Biochemist: The target is the bacterial small ribosomal subunit protein bS20: MPIIKSAKKRVRQDKKRRALNFAVRRDLRDTIKSFVSLVNEGKIADAQKLYATVQKVIDTNAKKGIIHPNNAARKKAKYAKLLVAVAEPAKK

The starting binder is a nanobody: QVQLVESGGGVVQPGRSLRLSCAASGSIDSGYPLGWYRQAPGKQRELVASIVGPKGYTNYADSVKGRFTISRDNSKNTMYLQMNSLKPEDTAVYYCYAIDLRALTEDDDADYLYWGQGTQVTVSS

Folding the sequences together gives this model.
């Protein structure tokens, strides 16, 4: 019964994929919390350094199909605007 | 849903002082980053001062350090910019802003950044 074996393999692969995607989504959430916490603590230089990681994790979530590319672009723009609003314009 | 209204602008002589106010229509707590931008004719908008976090960490543009002081009065939902030793170079429209950090972490689509309409400051003899 080839269909039965194929269905069992598919169930195991789906469980692994869901667990990986959950970890990737959790990493984004935790990275954003850290970023916002640094801003709230007045540690703007540290937040600026962390922004590169924020972008990378957002892009990873988009690449894995967890968030839509338009959502990813919007998220990156949102956190960039936060930095501009709290940092000197000369830094960009 | 925060609306910001600036006041206190005007025309003053060099060396004088002005105090700008930024009143919020909604409740803003100490966790909201607050600040001031200015834009002079033909120039890009630049950050003047900000106050961030419960401890009130402040940041100032180099051009205003030692002359300007940002503060807030949470009981009045109002932020202030005390501008001392004003120079002609300080002539600009001054805009206040507020940031809702909770909206940034909780809802991708919520508004999080609020601007006032601006108040004119002119320093001339």
């Amino acid at each position: 019964m080839p269909i039965i074996k194929s269905a069992k393999k598919r169930v195991r692969q789906d469980k692994k994929r869901r667990a990986l995607n959950f970890a990737v989504r959790r990493d984004l959430r935790d990275t954003i919390k850290s970023f916002v916490s640094l801003v709230n603590e007045g540690k703007i230089a540290d937040a600026q350094k962390l922004y590169a990681t924020v972008q990378k994790v957002i892009d990873t979530n988009a690449k894995k199909g967890i968030i839509h590319p338009n959502n990813a672009a919007r998220k990156k723009a949102k956190y960039a605007k936060l930095l501009v609003a709290v940092a000197e314009p000369a830094k960009k | 849903q925060v609306q910001l209204v600036e006041s206190g602008g005007g025309v003053v002589q060099p060396g004088r002082s002005l105090r700008l106010s930024c009143a919020a229509s909604g409740s803003i707590d100490s966790g909201y980053p607050l600040g001031w931008y200015r834009q002079a004719p033909g120039k890009q908008r630049e950050l003047v001062a900000s106050i961030v976090g419960p401890k009130g960490y402040t940041n100032y543009a180099d051009s205003v350090k030692g002359r300007f002081t940002i503060s807030r009065d949470n009981s009045k939902n109002t932020m202030y910019l005390q501008m001392n030793s004003l120079k002609p170079e300080d002539t600009a429209v001054y805009y206040c802003y507020a940031i809702d950090l909770r909206a940034l972490t909780e809802d991708d689509d919520a508004d999080y950044l609020y601007w006032g309409q601006g108040t004119q400051v002119t320093v001339s003899s």

Where does it sit?

Structural biologist: On a mostly helical surface. Numbering each chain sequentially, without an antibody scheme, the binder's CDR3 covers target V36, K78, Y79, L82 and A85, CDR2 meets target V39, N40 and G42, and the framework reaches the stretch from target V84 to P89. Every structure and every shift in binding described here is computed, not measured.

Biochemist: What comes of the first trial, N to Y at position 59 in CDR2?

Structural biologist: It is predicted to bind more tightly and becomes the incumbent, the design that further changes build on. N59 only grazes target V86, A87 and E88, whereas tyrosine packs against A87 and E88 and hydrogen-bonds to E88, so its reach probably helps. Binder S50 also gains packing and a hydrogen bond with target V86, while binder D109 loses its salt bridge to target R74.

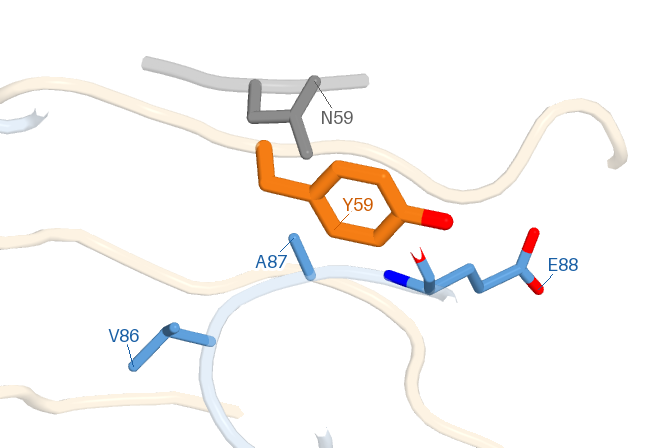
N to Y at position 59 beside target V86, A87 and E88, with the old side chain gray, the new one orange and target residues blue. Throughout, dashed lines are the polar contacts of just the one model drawn; only those that persist from model to model count as bonds in the text.

Biochemist: And I to G at position 99, in CDR3?

Structural biologist: That is predicted to bind far more weakly. I99 rests against target L82, and with glycine no reliable pose emerges. Removing the side chain plausibly leaves a hydrophobic gap and loosens the loop.

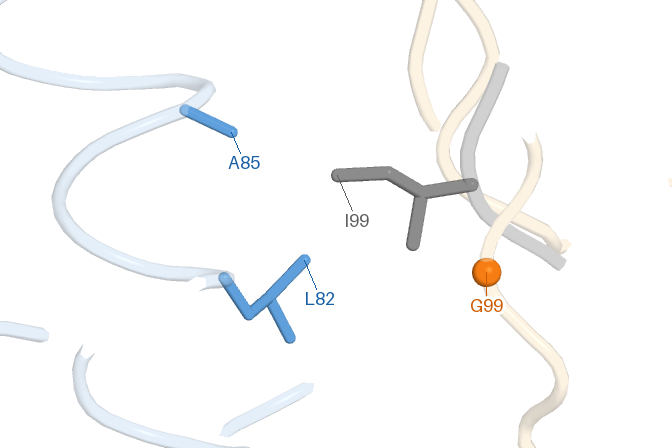
I to G at position 99, with target L82 and A85.

Biochemist: What about L to V at position 104, in the same loop?

Structural biologist: Predicted binding is about the same, so leucine stays. It packs against target K78, Y79 and L82, and its backbone hydrogen-bonds to Y79. The shorter valine packs only against Y79, but keeps that bond and adds a backbone bond to K78. Binder D109 also regains target R74, so gains may offset losses.

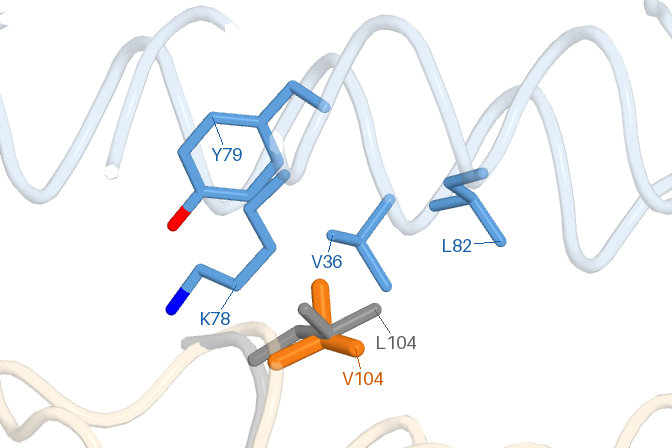
L to V at position 104, with target V36, K78, Y79 and L82.

Biochemist: How does L to I at position 113, late in CDR3, fare?

Structural biologist: It is expected to bind about as tightly and is not kept. Leucine only brushes target K81, and isoleucine has no lasting contact, so there seems little to lose. A hydrogen bond appears between binder D108 and target N71 without evident benefit.

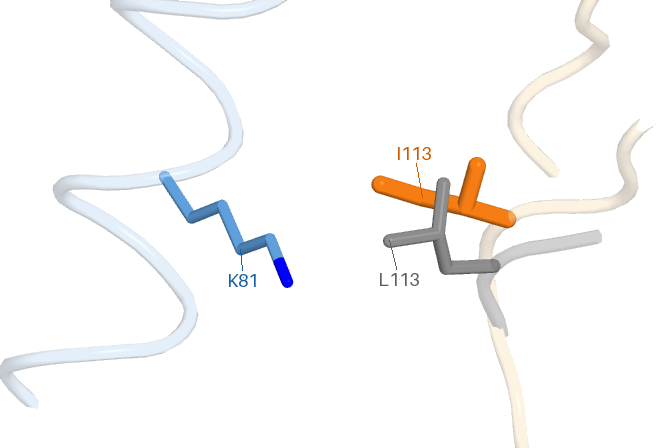
L to I at position 113, with target K81.

Biochemist: Next come two CDR2 changes, G to N at position 53 and Y to A at position 57.

Structural biologist: The pair is predicted to bind more weakly. G53 skims target N40 and Y57 lies against target E41 and G42, but neither replacement holds a contact. The pose shifts: binder S50 loses target V86 and binder L47 loses target A87, although new contacts form with target V86 and K78. Losing the ring may matter, but this trial cannot separate the changes.

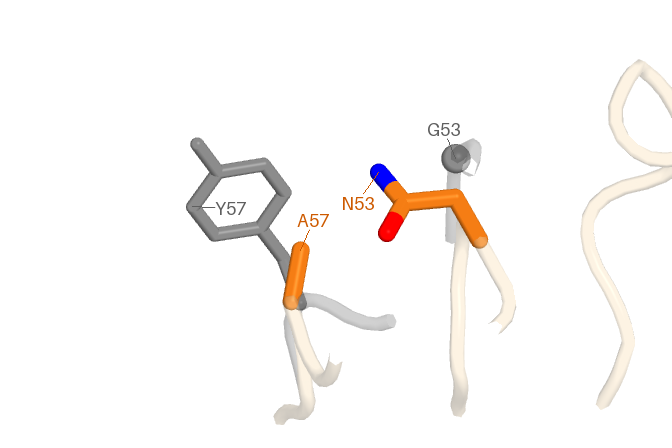
G to N at position 53 and Y to A at position 57, with the old binder laid onto the new pose and no target residue near enough to draw.

Biochemist: What does Y to L at position 57 do alone?

Structural biologist: That variant is also predicted to bind more weakly, and it cannot be placed with confidence. Target G42 has no side chain, so a flat ring may cover the backbone at E41 and G42 better than a branched leucine can.

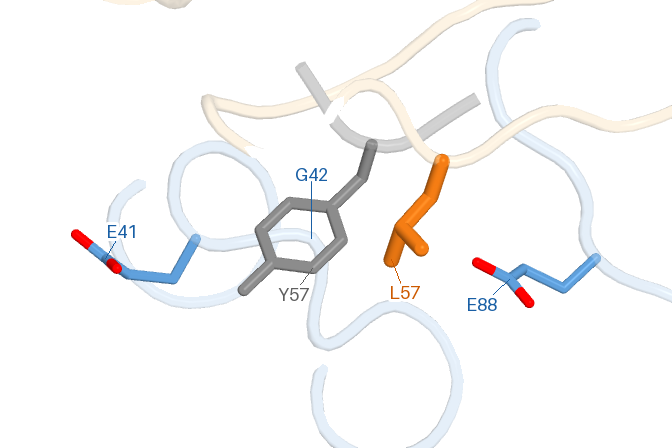
Y to L at position 57, with target E41, G42 and E88.

Biochemist: And S to I at position 50, also in CDR2?

Structural biologist: The prediction is that it binds far more weakly. Serine fits against target V86 and hydrogen-bonds to its backbone. Isoleucine lacks the hydroxyl and may be too bulky, though there is no trustworthy pose to show a clash.

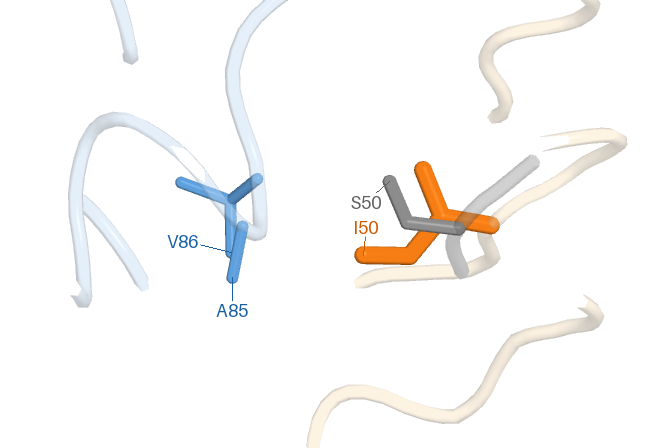
S to I at position 50, with target A85 and V86.

Biochemist: Suppose Y to Q at position 57 comes with Y to H at position 112, in CDR3.

Structural biologist: Then the nanobody is predicted to bind more weakly. Q57 hardly reaches target G42, and H112 gives up tyrosine's packing against target K78. Binder V52 also loses target V39 and N40. New CDR3 contacts with target I32, R74 and K78 apparently fail to compensate, and either change could be responsible.

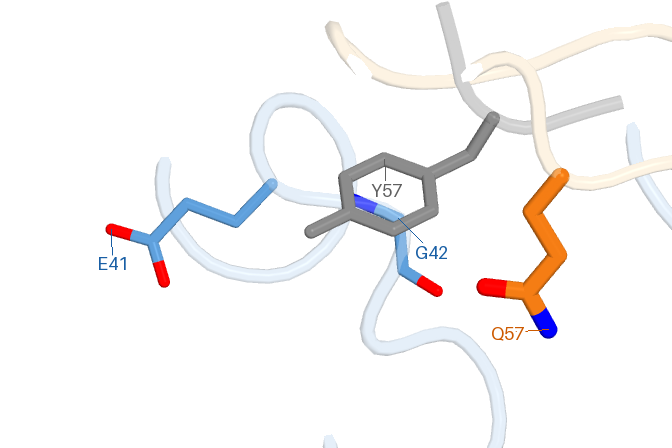
Y to Q at position 57, with target E41 and G42.

Biochemist: What about Y to W at position 59 with T to V at position 105, in CDR3?

Structural biologist: This design is predicted to bind more tightly, and both changes enter the incumbent. W59 keeps the packing against target A87 and E88 without tyrosine's hydrogen bond. Where T105 grazes target I32 and K33, valine packs against I32 and V36, and trading a hydroxyl for a methyl should suit those nonpolar neighbours. Binder L104 gains a backbone bond to target K78, while some packing at target V39 and N40 goes. Neither change can take sole credit.

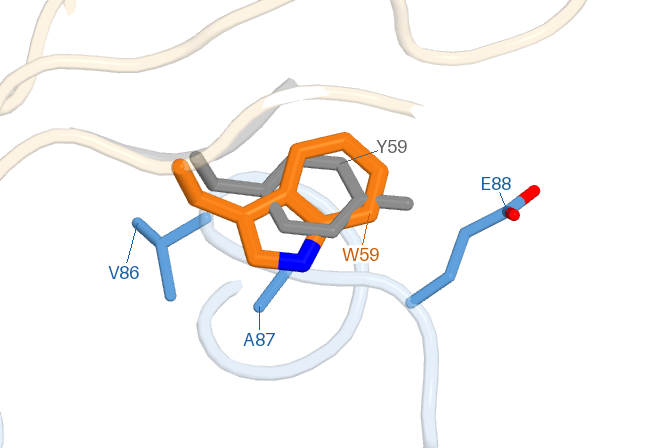
Y to W at position 59, with target V86, A87 and E88.

Biochemist: On that background, how does Y to D at position 112 bind?

Structural biologist: More weakly, according to the prediction. Aspartate still packs against target K78, but forms no salt bridge despite the opposite charge, and binder L104 loses its backbone bond to that lysine. A broad ring may simply cover lysine's hydrocarbon stem better.

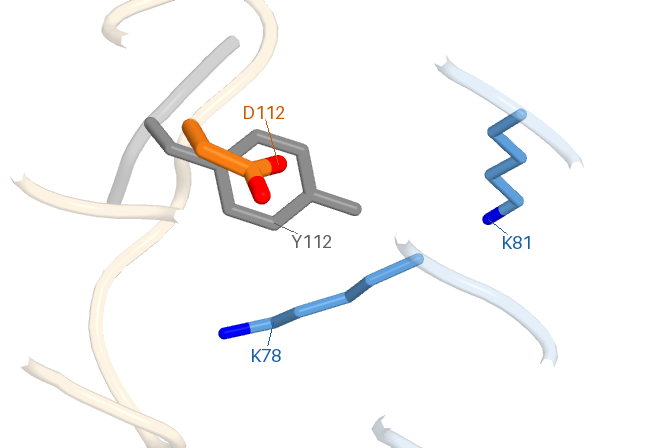
Y to D at position 112, with target K78 and K81.

Biochemist: And S to V at position 30, in CDR1?

Structural biologist: Predicted binding is essentially unchanged, and the incumbent stands. Serine has only a glancing contact with target N40, and valine has no steady one, which suggests a peripheral position.

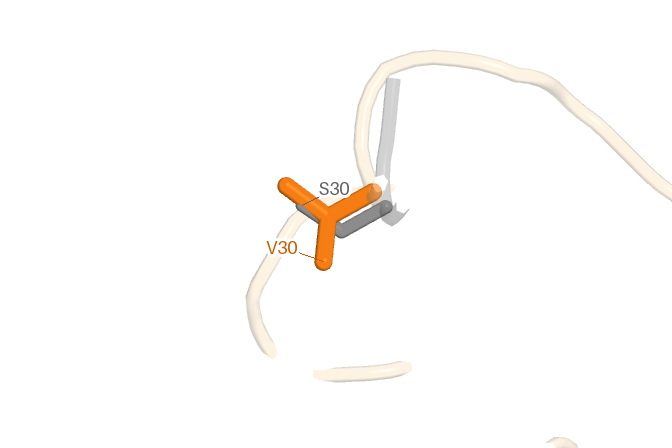
S to V at position 30, with no target residue close enough to draw.

Biochemist: What follows from Y to S at position 57 plus W to N at position 59?

Structural biologist: The result is predicted to bind far more weakly. Both rings give way to small polar groups: S57 scarcely meets target G42, and N59 only skims target V86, A87 and E88. The pose moves, and binder L47 loses target V86. CDR2 probably suffers from surrendering two packing surfaces at once.

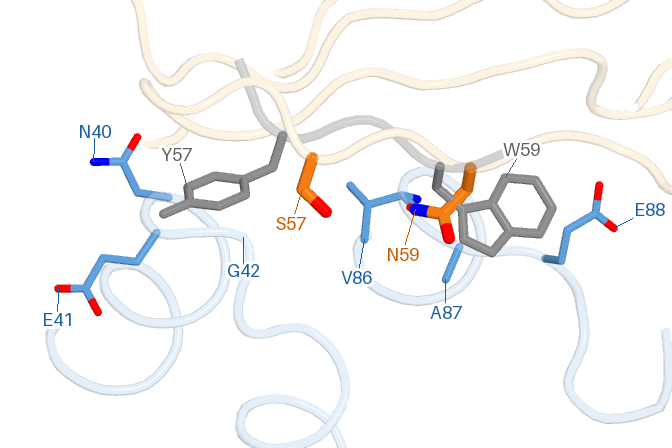
Y to S at position 57 and W to N at position 59, with target N40, E41, G42, V86, A87 and E88.

Biochemist: And Y to P at position 57?

Structural biologist: It is predicted to bind far more weakly too, with no dependable pose. Proline cannot offer tyrosine's broad face to target E41 and G42, and its constrained backbone may also distort CDR2.

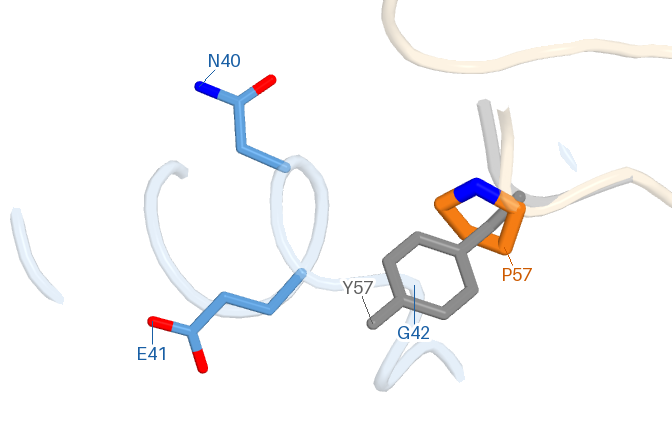
Y to P at position 57, with the variant laid onto the earlier design's pose beside target N40, E41 and G42.

Biochemist: Back in CDR3, what does D to S at position 108 do?

Structural biologist: It leaves predicted binding about level, so aspartate remains. D108 forms salt bridges with target K75 and K78, whereas S108 makes just a backbone hydrogen bond to K78, and binder L104 loses its own bond to that residue. The bridges may add little because pairing charges means giving up favorable interactions with water.

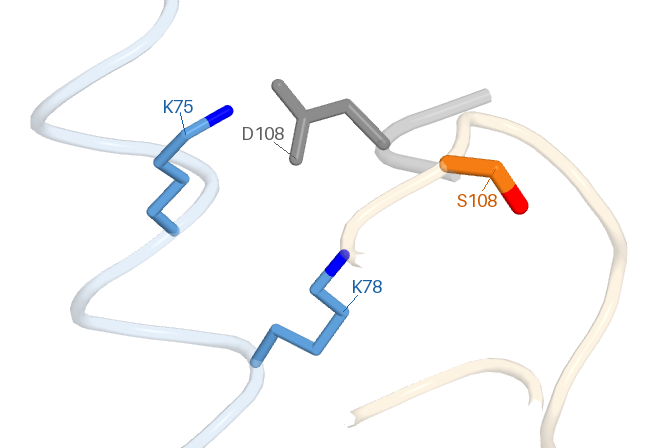
D to S at position 108, with target K75 and K78.

Biochemist: How about Y to I at position 97, at the base of CDR3?

Structural biologist: With isoleucine, the design is predicted to bind more weakly. Tyrosine packs against target A85 and hydrogen-bonds to its backbone, while isoleucine hardly reaches it. Both length and the hydroxyl may count.

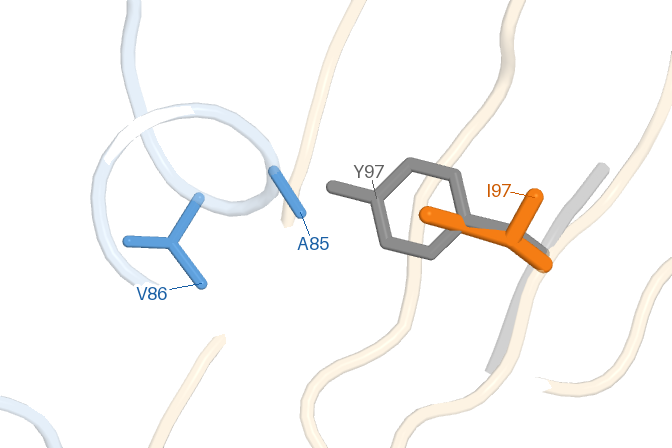
Y to I at position 97, with target A85 and V86.

Biochemist: And Y to H at position 112, this time by itself?

Structural biologist: This one is predicted to bind more weakly as well. Histidine still packs against target K78, but binder L104 loses its backbone bond there and binder V105 loses target I32. As with aspartate, a smaller, more polar side chain seems a poor substitute for tyrosine.

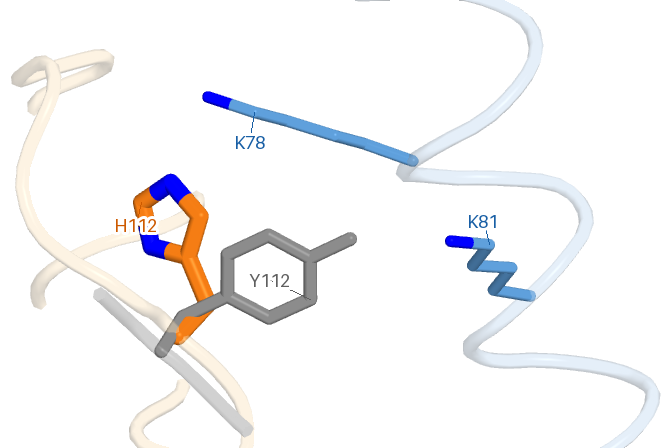
Y to H at position 112, with target K78 and K81.

Biochemist: What happens with P to V at position 33, in CDR1?

Structural biologist: It is predicted to bind more tightly and becomes the incumbent. Both residues pack against target V86, so that contact does not explain the gain. Binder V52, L101 and V105 pick up target V39, N40 and K33 respectively, while binder L47 and V52 lose target V86 and binder L104 loses its bond to target K78. Releasing proline's constraint may let the loops settle differently.

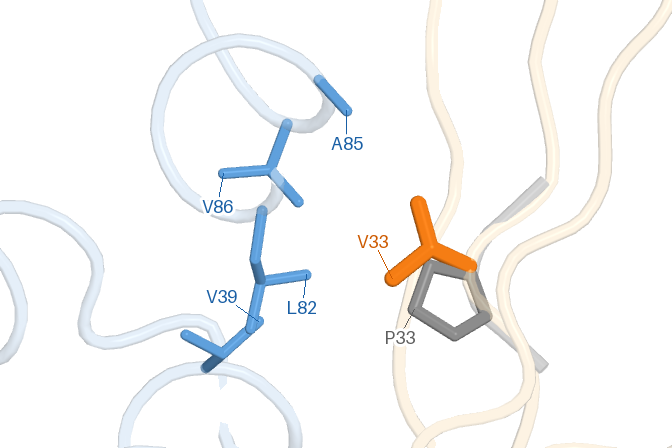
P to V at position 33, with target V39, L82, A85 and V86.

Biochemist: And I to W at position 99?

Structural biologist: That design is predicted to bind far more weakly, and its placement is uncertain. Tryptophan may overfill the space where isoleucine meets target L82. Taken with glycine, it suggests a position sensitive to size in both directions.

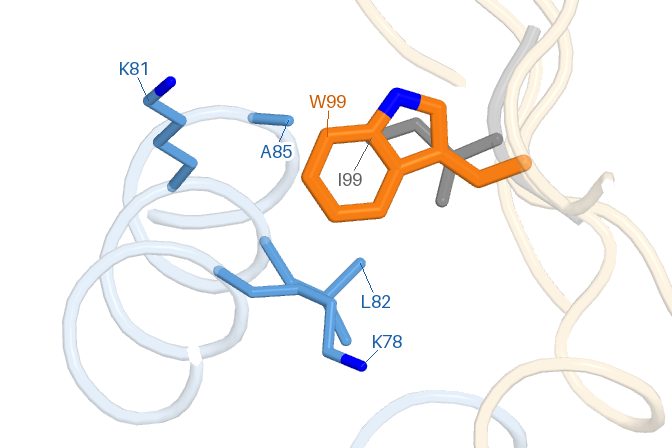
I to W at position 99, with target K78, K81, L82 and A85.

Biochemist: Which design comes out best overall?

Structural biologist: The one carrying P to V at position 33, N to W at position 59 by way of tyrosine, and T to V at position 105: QVQLVESGGGVVQPGRSLRLSCAASGSIDSGYVLGWYRQAPGKQRELVASIVGPKGYTWYADSVKGRFTISRDNSKNTMYLQMNSLKPEDTAVYYCYAIDLRALVEDDDADYLYWGQGTQVTVSS

It is predicted to bind far more tightly than the starting nanobody, with moderate confidence in the modelled interface.

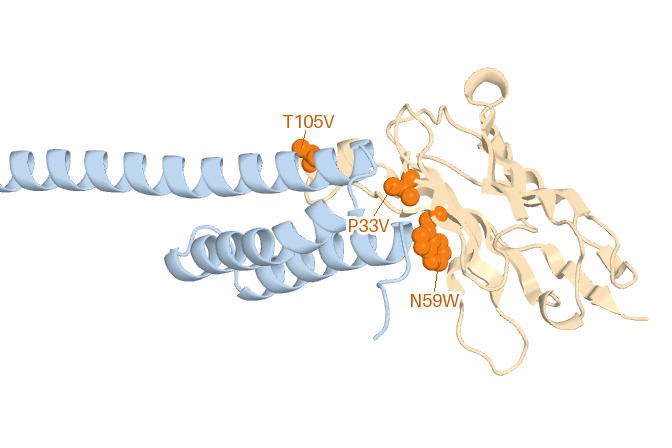
The final complex, with the target pale blue, the binder pale orange and side chains that differ from the start as orange spheres.

Biochemist: So what does this target want from a binder?

Structural biologist: The predictions favor aromatic rings around a closely fitted nonpolar centre. The rings are binder Y57 against target E41 and G42, W59 or Y59 against target A87 and E88, and Y112 along target K78. In the centre, they favor medium-sized aliphatic side chains: binder V33 on target V86, I99 on target L82, and leucine or valine at 104 on target Y79. Binder L101 and V105 cover target V36, though neither is tested alone. Binder S50 and Y97 add hydrogen bonds to the target backbone at V86 and A85, and both hydroxyls look worth keeping.

The predictions argue against removing the ring at binder position 57, putting smaller polar residues at 112, adding nonpolar bulk at 50, shortening 97, or making 99 much smaller or larger. They respond little to the peripheral changes at 30 and 113 or to losing the salt bridges at 108, so even beside this target's lysines they favor fitted packing over charge pairing.